Editing a minibinder against a Paenibacillus DUF2577 domain-containing protein

The target, a DUF2577 domain-containing protein from Paenibacillus: MYKQLQKIALGTLDASKPSESIVGQVTGVNPLEITVDQKLVLDADLLLVTERVKRYVVSLTHSHIYKDVTPTETATKTTQTALPDVLVIREGLKMGDAVVLQQMKGGQQFVVVDKLVKP

The starting binder: SNALLDALQKEPPDSEAYQELLLAYVEERARKMSPERAERMVNRRREHIKSGFFSYIPESMLDKMEEIKEKVLKEKQ

This is the structural model for those sequences.
């Protein structure tokens, strides 16, 4: 009886059927863990992530060499360093994030497709 | 790069062959993990079966998963 109620609450998965979208919550990072229906934990061994949900940063740090020209002299100078911090393009998954998962055929892999955000 | 995972994707999930492949896959994964991670991973797989989250995996697999966990953990000591 308890097991059957749990099956109803979780919405059972069938590896032979078309993939279905599953909503989960990030309940662990490094290593990644995602909980479905507040009870069932998918650990990193079962998970694949898209690049869209990974943290991605770039460096645009630079300076320029220029000539400072006066009537009598030319001096080579360097501008101050610009953009000394990395730019965060995507923050990645955080504790508490809601995500959409897709189960792959064979039933032993789930793709974290994207984060869900409130409008 | 994982032949067992590829085979699982091709095998009908309601077959005994799928169950044998799944056990081999879980054992392979457990051997590549630290003892703590392996135990946690197998325990969570057993929870998935108990809850019926994977409806195609019968409860008879619970004891077999426990045997794999015990075997692998002993080998790591």

Every structure and outcome here is computed, not measured.

Problem. Binder Leu5 to Ala with Leu8 to Val: gain, loss, or wash?

Solution. A large predicted loss, so the starting design remains the running best. Binder Leu5, in the first helix, rests on target Gln109, while its neighbour Leu8 grazes target Gly106 and Gln108. The mutant has no reliable placement, perhaps because shorter side chains cannot reach that loop.

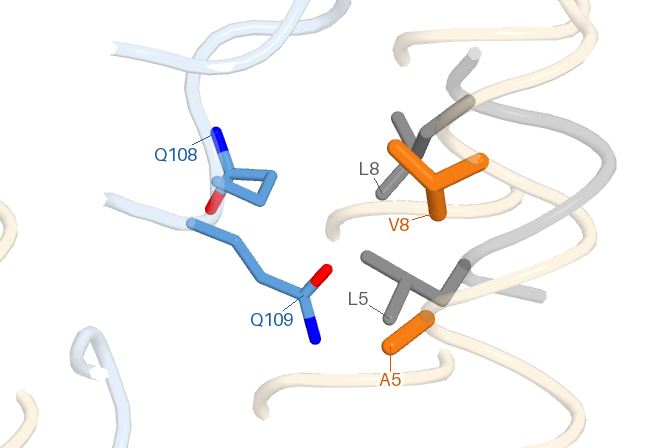
Leu5 to Ala and Leu8 to Val, with old side chains gray, new ones orange, and target Gln108 and Gln109 blue. Here and below, any dashes link polar atoms that lie close in one sampled model; a bond that most other predictions lack is treated as absent in the text.

Problem. Do binder Lys50 to Glu and Glu59 to Asp make it stick better?

Solution. No, predicted binding stays roughly where it was. Neither original residue holds the target steadily. The new Glu50 only brushes target Lys3 and Lys7, apparently too lightly for the opposite charges to matter, and binder Asp59 stays clear. Neither edit is kept.

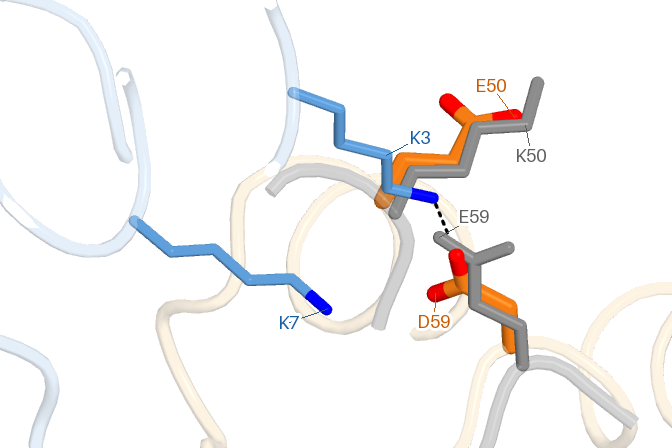
Lys50 to Glu and Glu59 to Asp, with target Lys3 and Lys7.

Problem. Would a mutant with Met41 to Phe and Tyr56 to Lys bind less well than the running best?

Solution. No, it is predicted to bind about as well, and is set aside. Binder position 41 loosens on target Asp45, and position 56 gives up target Ala15 and the Gly107 backbone. A salt bridge to target Asp45 passes from binder Arg45 to Arg37, which may cushion the losses.

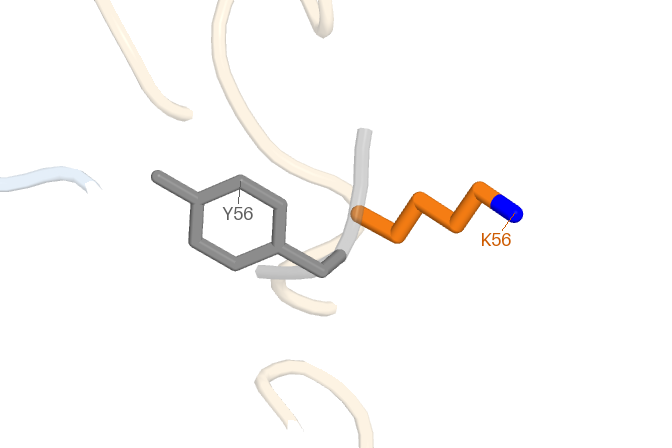
Tyr56 to Lys, with the old binder overlaid on the new pose.

Problem. Do binder Leu8 to Val and Leu22 to Asp damage the interface?

Solution. Yes, predicted binding suffers, and the mutant's position becomes uncertain. Binder Leu22, in the second helix, lies against target Gln108. A short, charged aspartate may replace that packing poorly, though the other edit could share the blame.

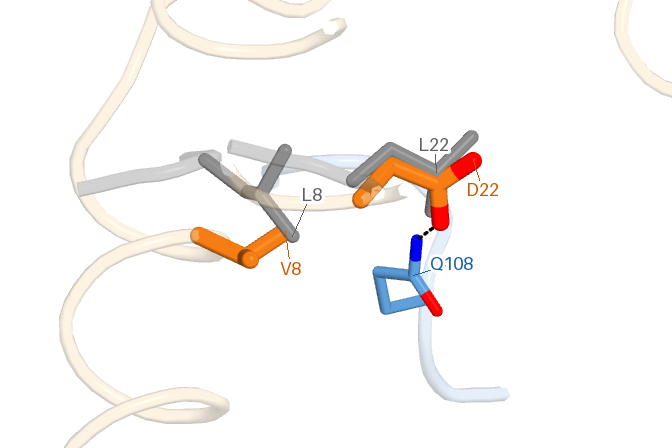
Leu8 to Val and Leu22 to Asp, with target Gln108.

Problem. Are Ile49 to Ser and Ile57 to Val likely to make the binder stickier?

Solution. No, predicted binding is essentially unchanged, and neither is kept. Binder position 49 has no lasting contact, and position 57 skims target Gln108 either way. Nearby, binder Phe53 loses hydrophobic contacts while Phe54 gains some, possibly an even trade.

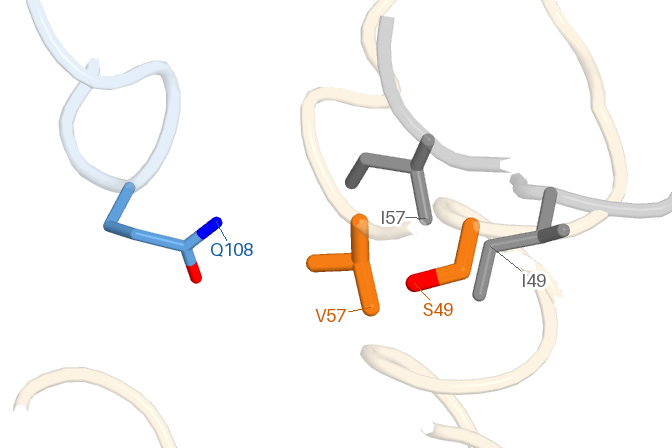
Ile57 to Val and Ile49 to Ser, with target Gln108.

Problem. What is the verdict on binder Leu8 to Asn with Glu59 to Lys?

Solution. Unfavorable: much weaker predicted binding, with no dependable pose. Binder Glu59 has no steady partner, so suspicion falls on Leu8, whose nonpolar bulk may support the first helix beside the target loop.

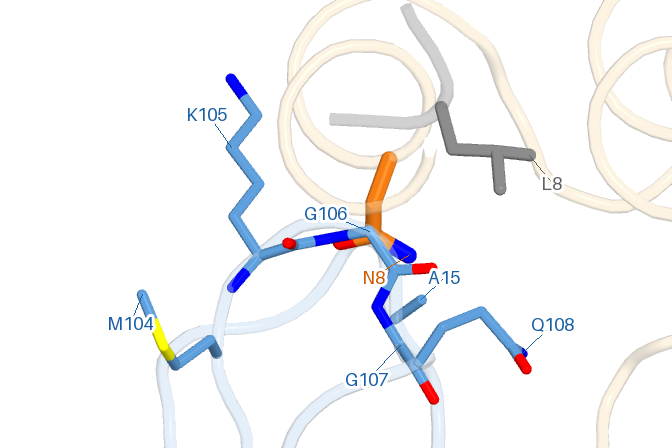
Leu8 to Asn overlaid on the earlier pose, with target Ala15 and Met104 through Gln108.

Problem. A quick check on binder Met41 to Arg with Gly52 to Gln: gain, loss, or wash?

Solution. A large predicted loss, without a settled pose. Binder Met41 leans on target Asp45, where arginine might seem welcome, so the contacts do not explain this. Possibly the binder's loop needs the flexibility of Gly52.

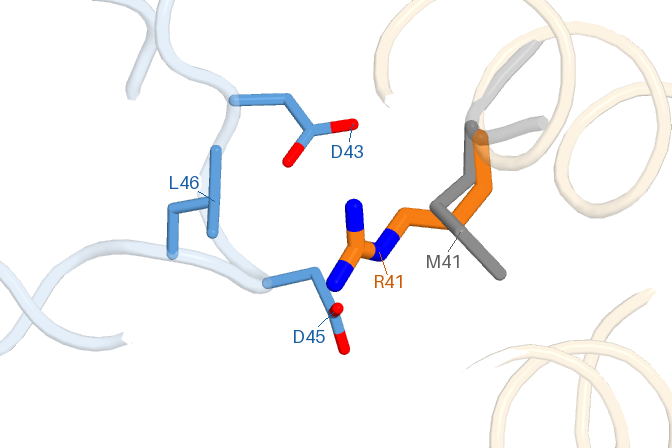
Met41 to Arg overlaid on the earlier pose, with target Asp43, Asp45 and Leu46.

Problem. In your view, do Lys50 to Trp and Ser51 to Tyr help the binder stick?

Solution. No, predicted binding hardly moves, and the running best stands. Where the old residues made little contact, binder Trp50 reaches target Lys3 and Lys7, and binder Tyr51 meets target Leu10. Added contact need not bring added benefit.

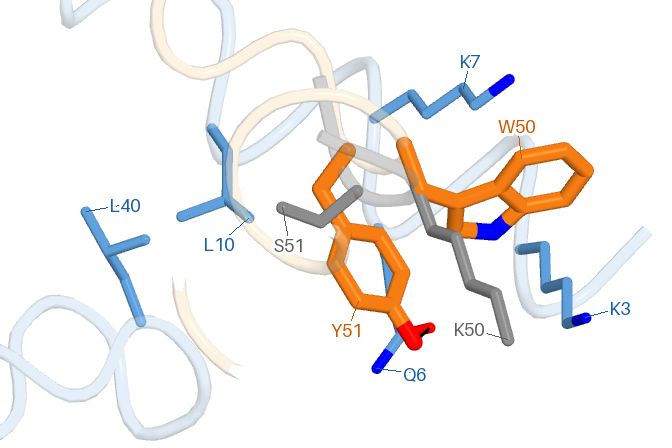
Ser51 to Tyr and Lys50 to Trp, with target Lys3, Lys7, Leu10 and Leu40.

Problem. Would a mutant with Leu22 to Gln and Arg40 to Asn bind less well?

Solution. Yes, it is predicted to bind less well and cannot be placed with confidence. Binder Arg40 only grazes target Glu33, so the likelier cost is swapping nonpolar Leu22 for a polar residue against target Gln108.

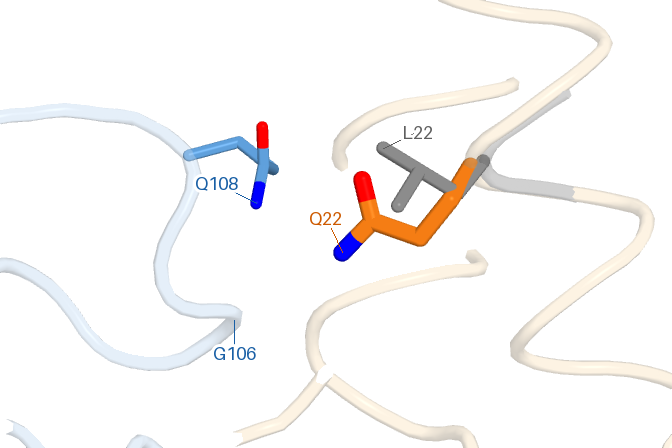
Leu22 to Gln overlaid on the earlier pose, with target Gly106 and Gln108.

Problem. Can you tell whether binder Phe53 to Lys and Phe54 to Tyr harm the interface?

Solution. Predicted binding holds, but in a different pose. The original loop residues cover target Leu40, Leu42 and Phe110. Now binder Lys53 has no steady partner and Tyr54 just reaches target Gln38. The shift prevents us from calling the original rings dispensable, and neither edit is kept.

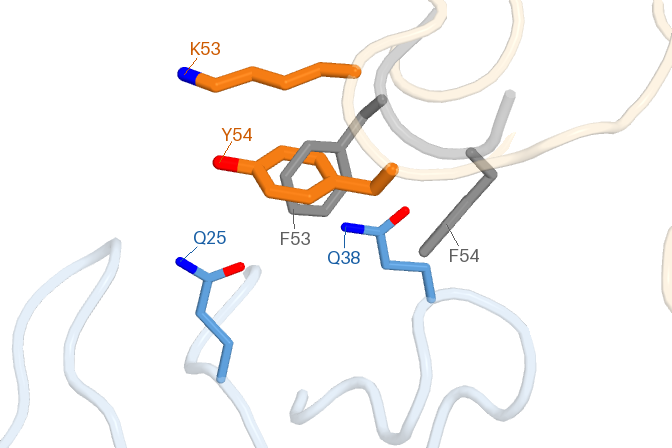
Phe53 to Lys and Phe54 to Tyr, the old binder overlaid on the new pose, with target Gln25 and Gln38.

Problem. Should Gln9 to Phe and Ser51 to Ala make the binder stickier?

Solution. No, it is predicted to be far less sticky, with no trustworthy pose. Binder Gln9 skims the target loop around Lys105, where a bulky ring may not fit. Binder Ser51 lightly touches target Leu40, and its edit may contribute.

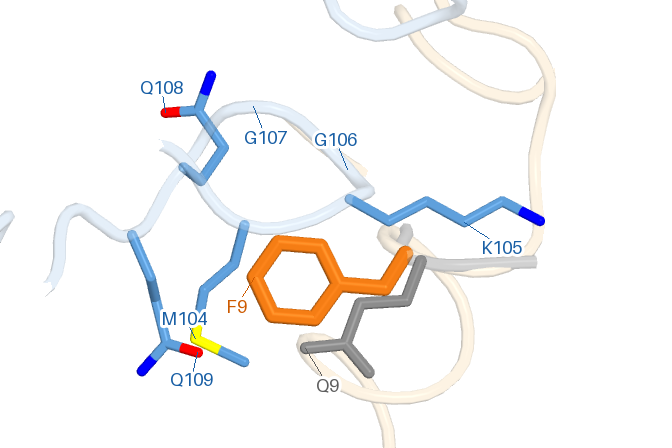
Gln9 to Phe overlaid on the earlier pose, with target Met104 through Gln109.

Problem. What is the verdict on binder Leu22 to Glu with Arg45 to Trp?

Solution. Unfavorable: far weaker predicted binding and no reliable placement. Binder Arg45, in the third helix, forms a salt bridge with target Asp45, lies on target Leu46 and hydrogen-bonds to target Gln108. Tryptophan cannot supply that charge, and the leucine beside target Gln108 is gone too.

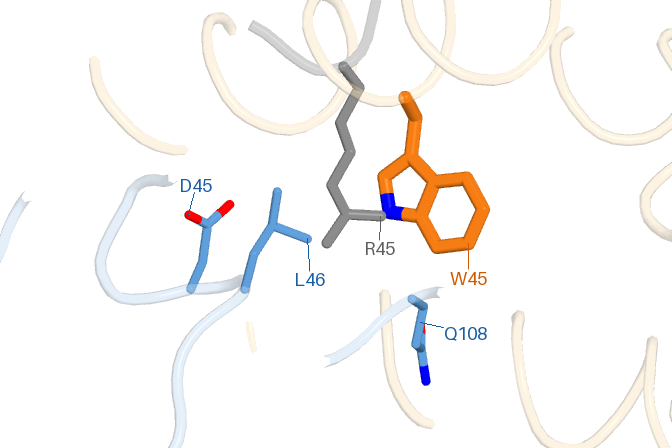
Arg45 to Trp, with target Asp45, Leu46 and Gln108.

Problem. Binder Arg44 to His with Phe54 to Met: gain, loss, or wash?

Solution. A predicted gain, and both edits enter the running best. Binder position 44 stays on target Val41 and trades a salt bridge with target Glu33 for packing and a hydrogen bond with target Asp43. Binder position 54 leaves target Phe110 and brushes Gly107 and Gln108. The contacts do not reveal which edit helps.

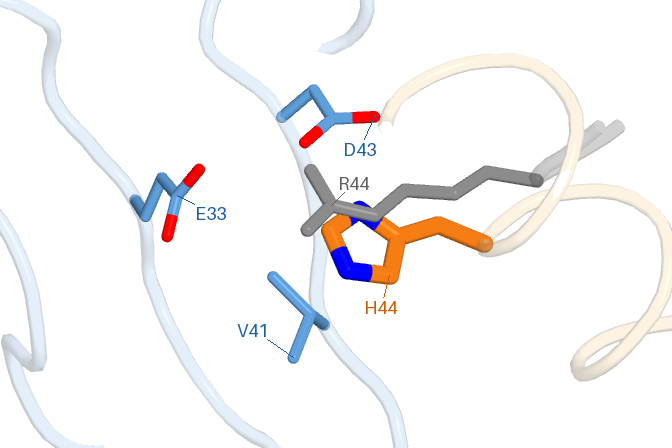
Arg44 to His, with target Glu33, Val41 and Asp43.

Problem. Do Gln9 to Leu and His48 to Phe make this binder stick better?

Solution. No, predicted binding is far worse, and the pose changes. Binder position 9 moves from target Lys105 to Asp45. Binder Phe48 meets target Leu40, Leu42 and Leu46 but lacks histidine's hydrogen bond to the target Val41 backbone. Either edit could drive the shift.

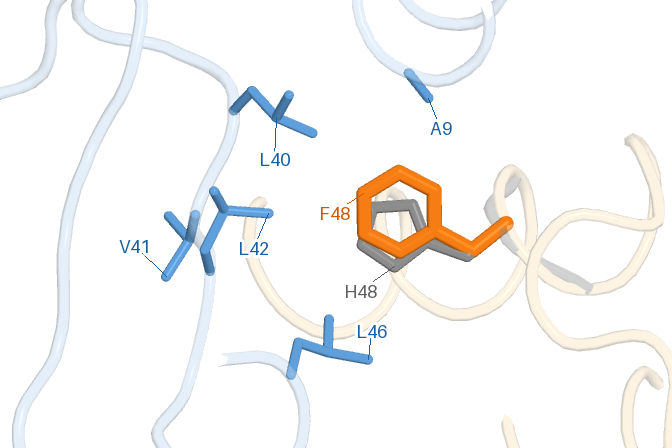
His48 to Phe, the old binder overlaid on the new pose, with target Leu40, Val41, Leu42 and Leu46.

Problem. Would a mutant with His48 to Phe and Tyr56 to Phe bind less well than the running best?

Solution. Yes, its predicted binding is weaker. Binder Phe48 spreads over the same target leucines and Phe110, but position 56 loses its light contacts and binder Arg45 loses its hydrogen bond to target Gln108. The larger ring at 48 may unsettle its neighbours.

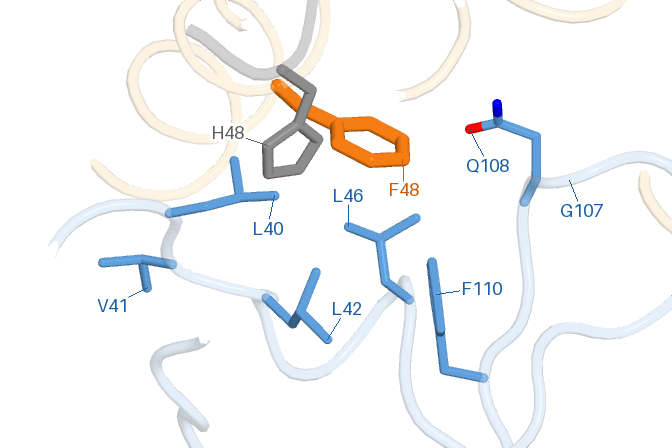
His48 to Phe, with target Leu40, Leu42, Leu46 and Phe110.

Problem. Do binder Leu8 to Asn and Arg45 to Ile damage the interface?

Solution. Yes, predicted binding suffers badly, and no clear pose emerges. Isoleucine cannot reproduce arginine's polar bonds to target Asp45 and Gln108. Binder Asn8 also appears in an earlier large loss, so both edits are suspect.

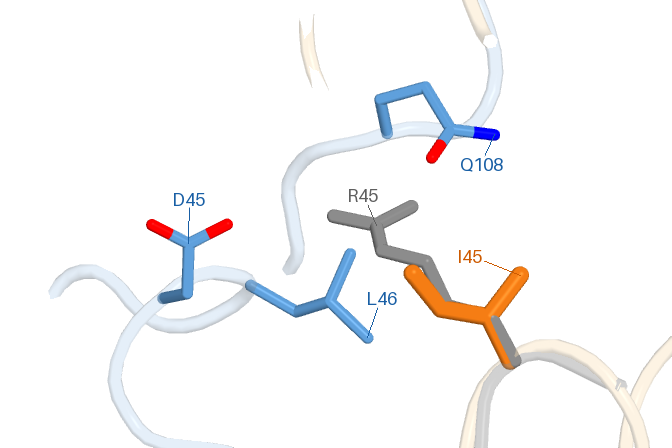
Arg45 to Ile overlaid on the earlier pose, with target Asp45, Leu46 and Gln108.

Problem. Are Gln9 to Ala and His48 to Leu likely to make the binder stickier?

Solution. Yes, it is predicted to be stickier, and both edits carry forward. Binder Ala9 keeps the contact with target Lys105. Binder Leu48 gives up the backbone hydrogen bond and nestles against target Val41 and Leu42, perhaps fitting this greasy strand better than a ring does. Elsewhere, binder Arg37, Phe53 and Met54 pick up target Asp43, Val36 and Leu46, respectively.

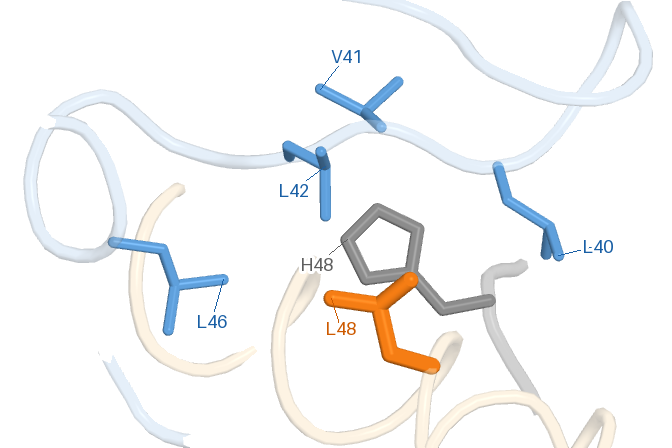
His48 to Leu, with target Leu40, Val41, Leu42 and Leu46.

Problem. What is the verdict on binder Ala24 to Ile with His44 to Arg?

Solution. Favorable: stronger predicted binding, and a new running best. Binder position 24 has no steady target contact either way. The restored Arg44 keeps histidine's packing on target Val41 and Asp43 and adds salt bridges to target Glu33 and Asp43. That charge pairing is a plausible cause, though binder Ile24 could help indirectly.

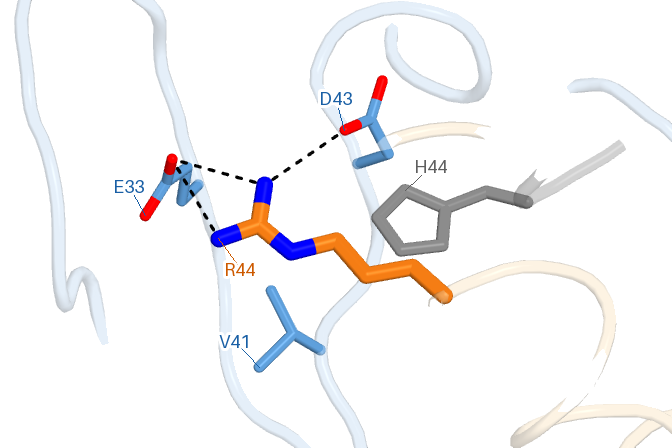
His44 to Arg, with target Glu33, Val41 and Asp43.

Problem. Binder Leu5 to Gln with Arg40 to Phe: gain, loss, or wash?

Solution. A large predicted loss, leaving the pose uncertain. The mutant removes both the leucine resting on target Gln109 and a positive charge near target Glu33 and Asp43, and either could matter.

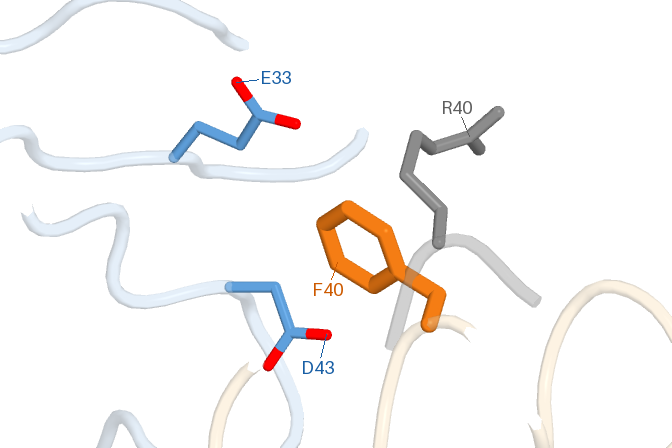
Arg40 to Phe, with target Glu33 and Asp43.

The overall best carries Gln9 to Ala, Ala24 to Ile, His48 to Leu and Phe54 to Met. It has a confidently modelled interface and is predicted to bind far better than the start.

Its sequence: SNALLDALAKEPPDSEAYQELLLIYVEERARKMSPERAERMVNRRRELIKSGFMSYIPESMLDKMEEIKEKVLKEKQ

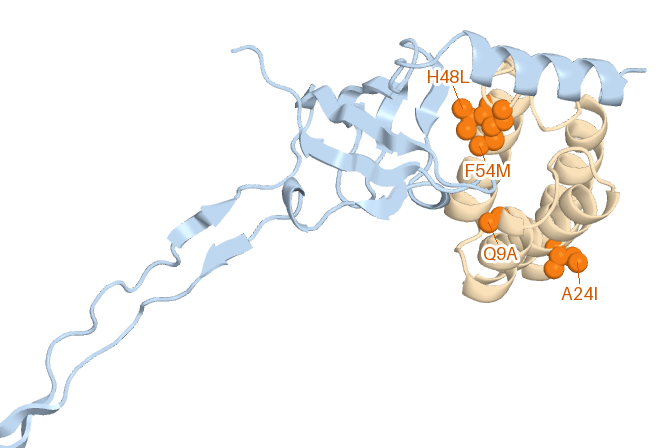
The final complex, target pale blue and binder pale orange, with side chains that differ from the start as orange spheres.

What, then, does this target want? Because the edits come in pairs, lessons about single positions are inferences. Along the target loop from Lys105 to Gln109, the predictions favor leucines at binder positions 5, 8 and 22 and a small alanine at 9, with the unedited binder Tyr18 supplying hydrogen bonds. Facing the target's acidic Glu33, Asp43 and Asp45, they favor binder Arg44 and Arg45, supported by Arg29 and Arg37. Over the target's hydrophobic Leu40, Leu42, Leu46 and Phe110, they favor binder Leu48, Phe53 and Met54.

The predictions disfavor mutants that shorten the binder's leucines at 5, 8 and 22 or make them polar, replace its Arg45, or put a bulky hydrophobic residue at 9 or phenylalanine at 48.